Mutations in a minibinder designed against BioM

The target is the biotin transport ATP-binding protein BioM from Enterobacterales.

Target sequence: MSSLRISQGSFRLSDTRTLSLETLAIHAGDSWAFVGANGSGKSALARALADELTLLSGERHGDFQQVVRLSFEQLQKMLSDEWQRNNTDLLSPDEDDTGRTAAEIIQEEHPHPARCAQLAAQFGISALLERRFKYLSTGETRKTLLCRALMGQPDLLILDEPFDGWTSLRAPSWPNCWHSWRSRAIRWCWC

Starting binder sequence: LNRVLELNKKFPPGLAVVYILSISDEFLKELNEDGDNDAKDAIFALKMPGDEIEISILGIKNKEKEKRYKEKMAEYLRSEGVKQDIRLTPN

Predicted complex (target, then binder):
């Protein structure tokens, strides 16, 4: 079974900054949440787990075969790139929209229509598959990229802020519904 | 956390999943009761699969603060309706 172990690891973040980890082990089928403030190094931890940082000292032993990390920055870059590919901000009624659909984004590296439909149903985006990716809401975009990541059948998936831009752990007893203000009507916002 | 637990049920059982999450400014202030900023460097490590959630902390050296932060995270999770048993590592 695949695993990742880090013992007394020091990872390079920049010319002047490092990330230090004492002991961490992740095994196949594990589910972990790393929760911290902005600036705590939680995203650097995600990058170290994804083998994206140089190990300066200590040990990192891992045999996960296919690791995928999804971040909000990658989501924003993909949207920006999709709009740039189809720089037709003003379309006449007669012009074809050349942007890729959600189904095309999901199957970009792993064409498999049946699996695409299955994942889309699982994550509630079947109705979106023929819509243009660039027109999707932020939440719809996140689900689309998650389906895309799962098409390749990873054995380690790292989700960096998967519910946020804006979502965070909240005060006791309230659903965390960051799209709207803290009011009783918030539950209409799909908590 | 409940949204994470629901999402996690949708993944295949052999897939290892890691979630990176933010804490609220309110919770951060609650942890920093003396006006210091030690909590800003803390990363709570929550191991979640099964009937139990295991809480440990990275980035804090003070054992009294480590214990208090773990207890406050456990209190927060219970207030959010988390039904799994919560275990604090002795670290």
């Amino acid at each position: 079974m695949s695993s990742l172990r880090i013992s007394q690891g020091s990872f390079r973040l920049s010319d002047t900054r490092t990330l230090s980890l004492e002991t961490l082990a992740i095994h196949a089928g594990d589910s972990w949440a790393f929760v911290g403030a902005n600036g705590s190094g939680k995203s650097a931890l995600a990058r170290a787990l994804a083998d994206e940082l140089t190990l300066l000292s200590g040990e990192r032993h891992g045999d996960f075969q296919q690791v995928v990390r999804l971040s909000f920055e990658q989501l924003q870059k993909m949207l920006s790139d999709e709009w740039q590919r189809n720089n037709t901000d003003l379309l006449s009624p007669d012009e074809d929209d050349t942007g890729r659909t959600a189904a095309e984004i999901i199957q970009e590296e792993h064409p498999h229509p049946a699996r695409c439909a299955q994942l889309a149903a699982q994550f509630g985006i079947s109705a979106l598959l023929e819509r243009r990716f660039k027109y999707l809401s932020t939440g719809e975009t996140r689900k689309t990229l998650l389906c895309r990541a799962l098409m390749g059948q990873p054995d380690l998936l790292i989700l960096d802020e998967p519910f946020d831009g804006w979502t965070s752990l909240r005060a006791p007893s309230w659903p965390n519904c960051w799209h709207s203000w803290r009011s009783r009507a918030i539950r209409w916002c799909w908590c | 956390l409940n949204r994470v637990l629901e999402l996690n049920k949708k993944f295949p059982p052999g897939l290892a999943v890691v979630y990176i999450l933010s804490i609220s400014d309110e919770f951060l202030k609650e942890l920093n009761e003396d006006g210091d900023n030690d909590a800003k460097d803390a990363i709570f490590a929550l191991k979640m699969p099964g009937d139990e959630i295991e809480i440990s902390i990275l980035g804090i050296k003070n054992k009294e603060k480590e214990k208090r932060y773990k207890e406050k995270m456990a209190e927060y999770l219970r207030s959010e309706g988390v039904k799994q048993d919560i275990r604090l590592t002795p670290n």

All structures and outcomes here come from computation, and none reflects a measured structure or affinity.

In round 1, with V18I and I43F, the binder is predicted to hold the target less firmly, and the starting design remains the incumbent. Binder I18, in the first strand, keeps the valine's contacts and adds target I26 and L156. In the second strand, F43 gives up target F34 and S40 while reaching G36, and binder I23, F44 and L58 also lose packing. The bulky ring may disturb its neighbours, although the two mutations are not tested separately.

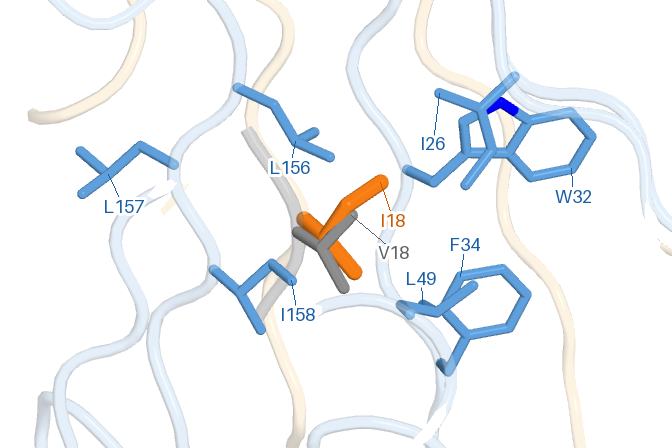
V18I beside target I26, F34, L49 and I158, with the old side chain gray, the new one orange and target residues blue. Throughout, dashed lines are the polar contacts of just the one model drawn; the description keeps to bonds found in a majority of the models.

Round 2 introduces A16Y and A42L, and the variant's predicted grip is looser than before. Binder Y16 trades target L156 for A28, and nearby backbone hydrogen bonds to target G29 and D30 disappear, even as binder K47 gains a salt bridge to D30. Loop position 42 only grazes the target with either side chain. One inference is that tyrosine crowds the start of the first strand.

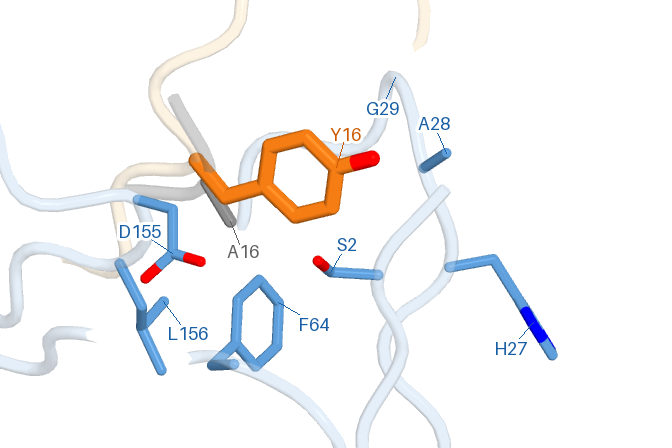
A16Y with target A28, F64 and L156.

With P13V and L46T in place in round 3, the modelled binder plausibly binds worse. Loop position 13 loses its faint contact with target G29. Binder T46 preserves the backbone hydrogen bond to target A33 but no longer reaches V35. A shorter, more polar side chain may cover this nonpolar patch poorly, and removing the proline could also loosen the loop.

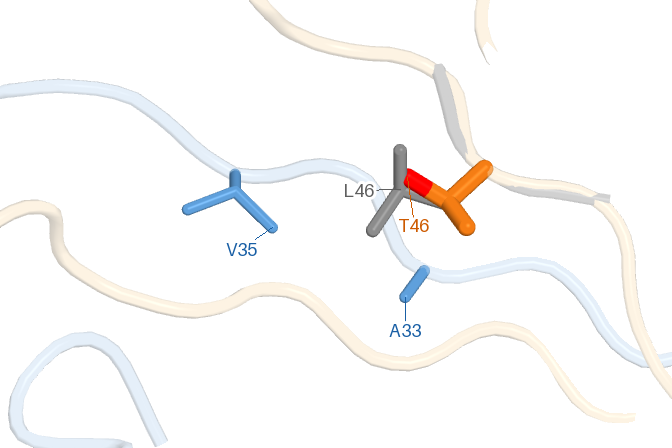
L46T with target A33 and V35.

The round 4 variant, I23A with A45V, is expected to bind about as well as the incumbent and is not adopted. Binder A23 loses side-chain contact with target V35 and A37 but keeps its backbone bond to G36, while V45 retains target F34 and loses W32. New contacts, from binder S22 to target N38 and binder M73 to target V35, may offset the losses.

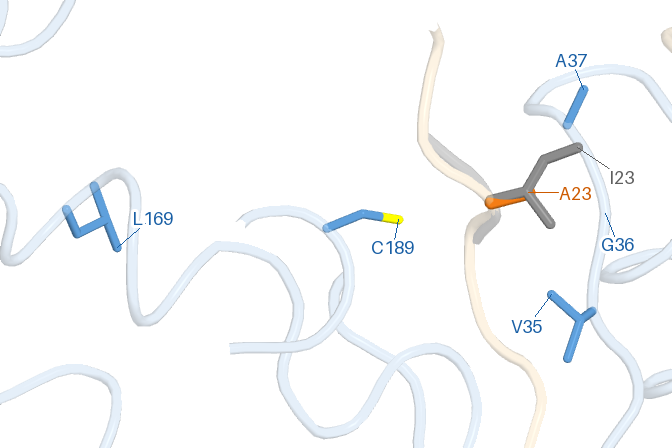
I23A with target V35, G36 and A37.

In round 5, with A42N and S79L, the binder is predicted to hold the target just as firmly, so the incumbent stays. Binder position 42 still only brushes the target, and position 79, in the fourth helix, remains off the interface. Binder F44 loses its packing against target V35 at no evident cost.

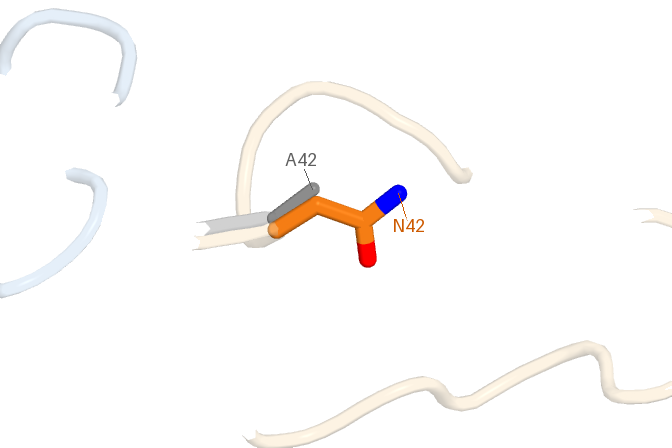
A42N, with no target residue near enough to be drawn.

Round 6 combines Y19L and Y76E, and the computed grip is tighter than before, making this variant the incumbent. Binder L19 preserves the tyrosine's backbone bonds to target W32 and F34 and its packing against A33 and L159. In the fourth helix, Y76 makes no lasting contact, whereas E76 rests against target A185 and hydrogen-bonds to its backbone. The pose shifts, and binder L7, F11 and M48 shed some packing. The carboxylate, a good hydrogen-bond acceptor, may anchor this target loop, but the smaller residue at 19 could also help the binder settle.

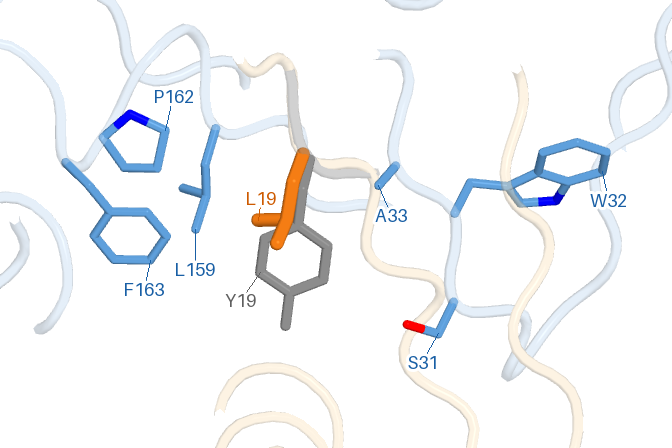
Y19L with target W32, A33 and L159.

With R3Y and I20M in round 7, predicted binding is much the same, and neither mutation is kept. Binder R3, in the first helix, lies clear of the target in the incumbent, while Y3 reaches target F163 and W190. Binder M20 keeps all the isoleucine's contacts and adds target L45, suggesting that a flexible hydrophobic chain fits here. The extra packing brings no net gain.

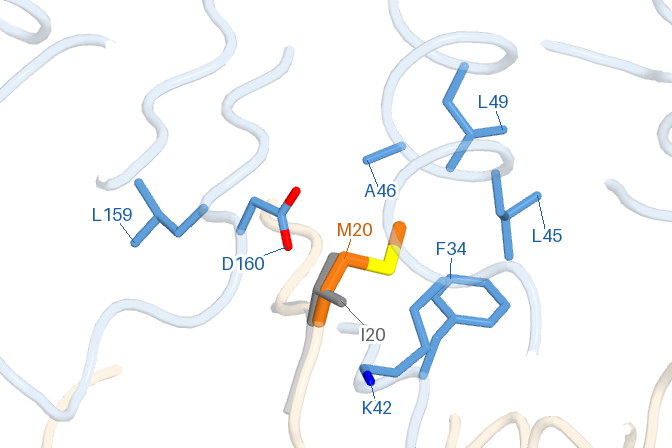
I20M with target F34, K42, L45, A46 and D160.

The round 8 variant, M73F with E80H, is expected to bind less avidly than the incumbent. Both positions lie in the binder's fourth helix. H80 loses the glutamate's contact with target S183. F73 newly meets target V35, while binder I23, F44 and L46 all lose their packing against it. The ring may displace these side chains, though the loss at position 80 could matter too.

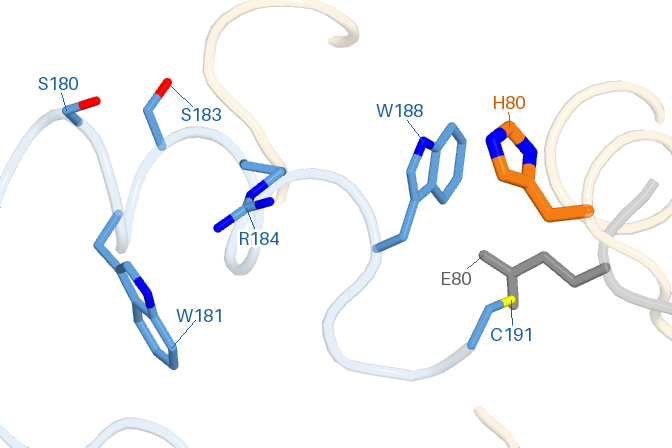
E80H with target W181, S183 and R184.

In round 9, with S22P and K40Y, the model has the binder holding the target just as firmly, and the incumbent stands. Binder S22 hydrogen-bonds to target E161 and to the backbone of R187, whereas proline, lacking both a hydroxyl and an amide hydrogen, simply lies against E161. Position 40, in the third helix, stays marginal. The contacts do not explain why losing those bonds costs nothing.

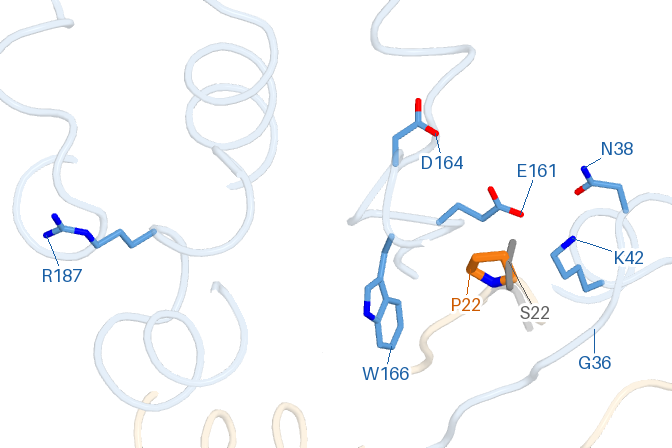
S22P with target E161 and R187.

Round 10 pairs R3I with S24M, and the predicted grip is far looser than before. The binder adopts a different pose, and position 3 is off the target with either residue. Binder S24, in the loop after the first strand, bonds to the backbones of target R184 and A185, while M24 lies against V35 instead. Losing a small polar anchor is a plausible cause, but the changed pose makes attribution uncertain.

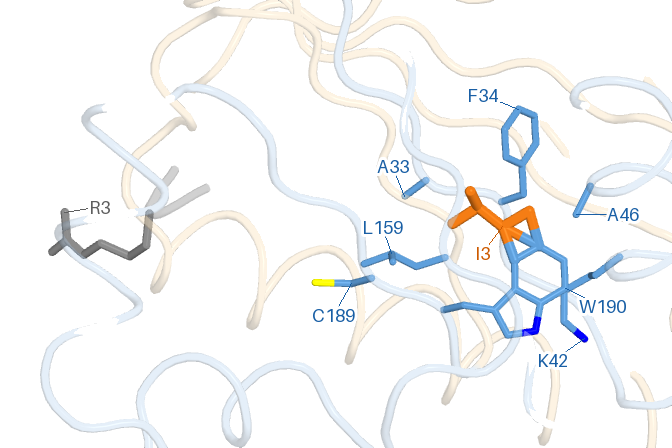
R3I, with the old binder laid onto the new pose, and target F34, C189 and W190.

With F27V and I43F in round 11, the binder plausibly binds worse, according to the prediction. Binder F27, in the second helix, rests on target A185, which the shorter valine does not reach. Binder F43 again loses target F34 while retaining the contacts from S40 to L45. Both variants carrying I43F fare worse, which hints that isoleucine fits better, though each has a second mutation.

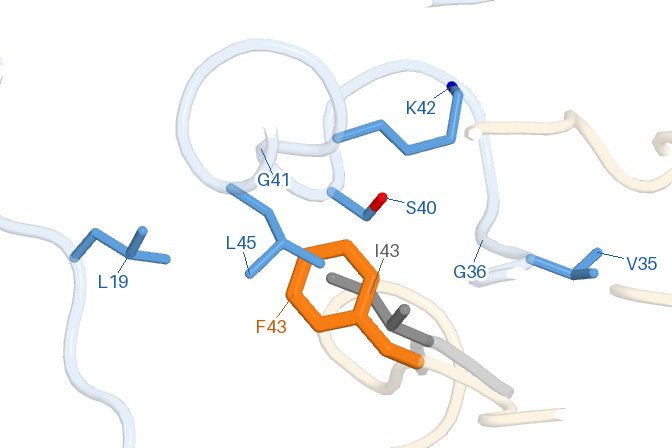
I43F with target S40, G41, K42 and L45.

The round 12 variant, I23W with F27Y, is expected to bind far less avidly than the incumbent. Binder W23 loses target A37 and the backbone bond to G36, Y27 leaves target A185, and binder F44 and L46 lose their packing against target V35. Alanine at 23 keeps the G36 bond in round 4, so excess bulk is a likely problem, perhaps compounded by the added hydroxyl at 27.

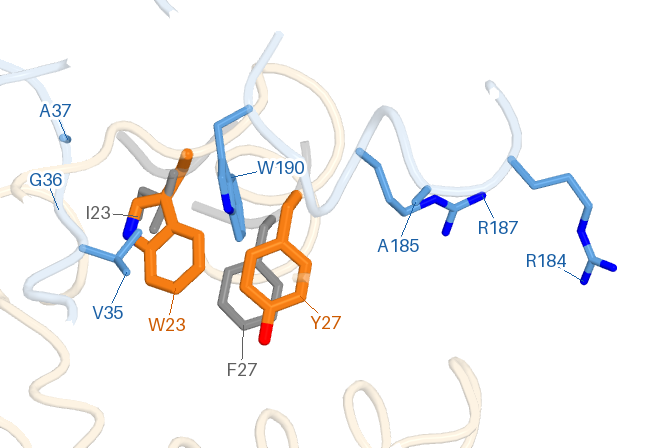
I23W and F27Y with target V35, G36, A37 and A185.

In round 13, with L1M and R3E, the binder is predicted to hold the target more firmly, and this variant becomes the incumbent. Binder M1 lightly touches target I186, which the leucine does not, and position 3 stays off the interface. These contacts hardly explain the gain. Glutamate near the start of a helix can stabilize it, so the effect may be indirect.

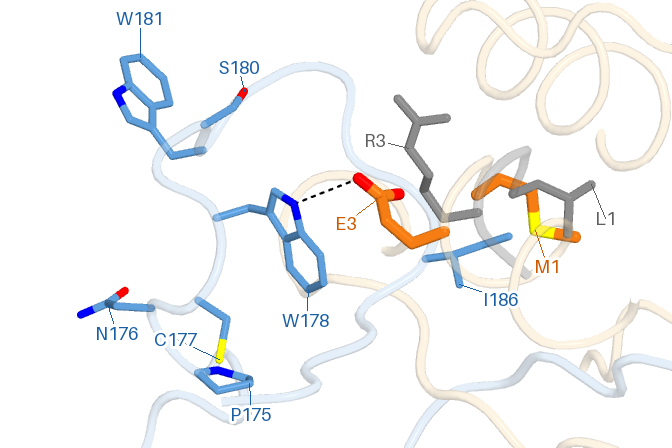
R3E and L1M with target W178, W181 and I186.

Round 14 introduces I20W and S22F, and the modelled grip is looser than before. Binder W20 adds target L45, L49 and I158 and a hydrogen bond to the backbone of K42, but loses the backbone bond to E161. Binder F22 replaces the serine's hydrogen bond to target E161 with packing against N38 and E161. Since M20 and P22 appear in neutral variants, the aromatic bulk may be straining the strand pairing.

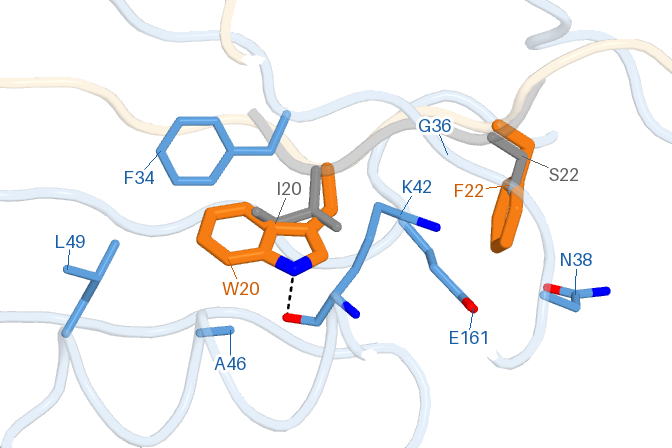
I20W and S22F with target F34, N38, K42, L49 and E161.

With L19I and L58F in round 15, predicted binding is about the same, and the incumbent is retained. Binder I19 keeps the backbone bonds to target W32 and F34 and exchanges A33 for P162. In the third strand, F58 leaves target F34 for target L21, T23 and L24. Both mutations appear to swap one set of contacts for a comparable one.

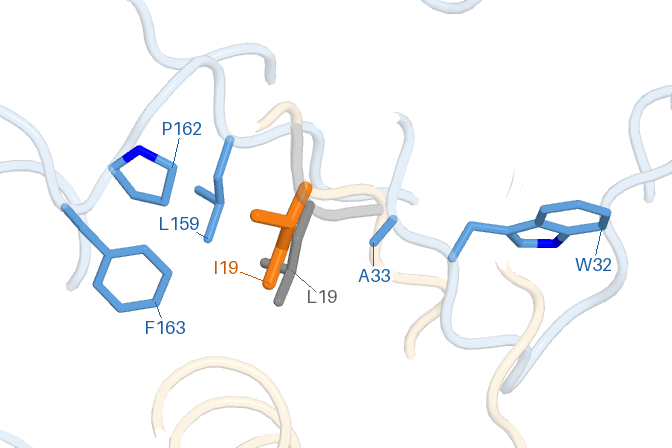
L19I with target A33, L159 and P162.

The best design overall is the round 13 variant, carrying L1M, R3E, Y19L and Y76E. It is predicted to bind far better than the starting design, and its interface is modelled with confidence.

Final binder sequence: MNEVLELNKKFPPGLAVVLILSISDEFLKELNEDGDNDAKDAIFALKMPGDEIEISILGIKNKEKEKRYKEKMAEELRSEGVKQDIRLTPN

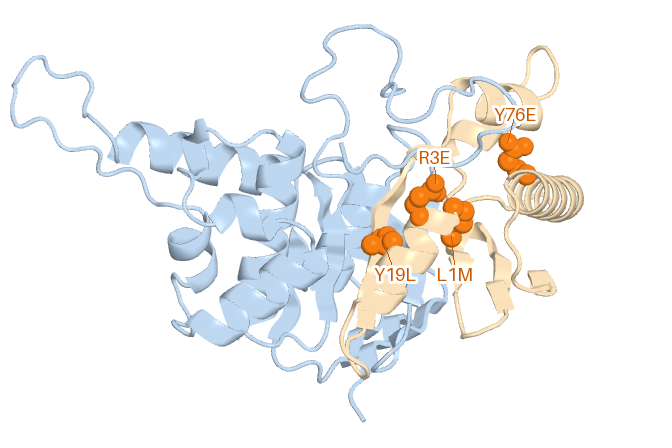
The final complex, with the target pale blue, the binder pale orange and side chains that differ from the start as orange spheres.

The predictions favor a binder that completes the target's sheet. Binder residues 16 to 23 pair through their backbone with target D30 to G36 on one side and D155 to E161 on the other, and binder F44, L46 and M48 bond to target V35, A33 and S31. The favored side chains are small at 16, aliphatic at 18 to 21, no bulkier than isoleucine at 23, and aliphatic at 43 and 46, largely covering target A33, F34 and V35. Binder F11 and L15, never varied, add hydrophobic contact around target L157.

At target R184 and A185, the predictions favor a small polar residue at binder position 24, phenylalanine at 27 and glutamate at 76. The methionine at 1 and glutamate at 3 are favored as a pair, for unclear reasons. Large aromatic replacements at 16, 20, 22, 23, 43 and 73 are best avoided, as each appears only in variants predicted to bind worse, though always alongside another mutation. Extra contacts seem worth little when they cost backbone pairing.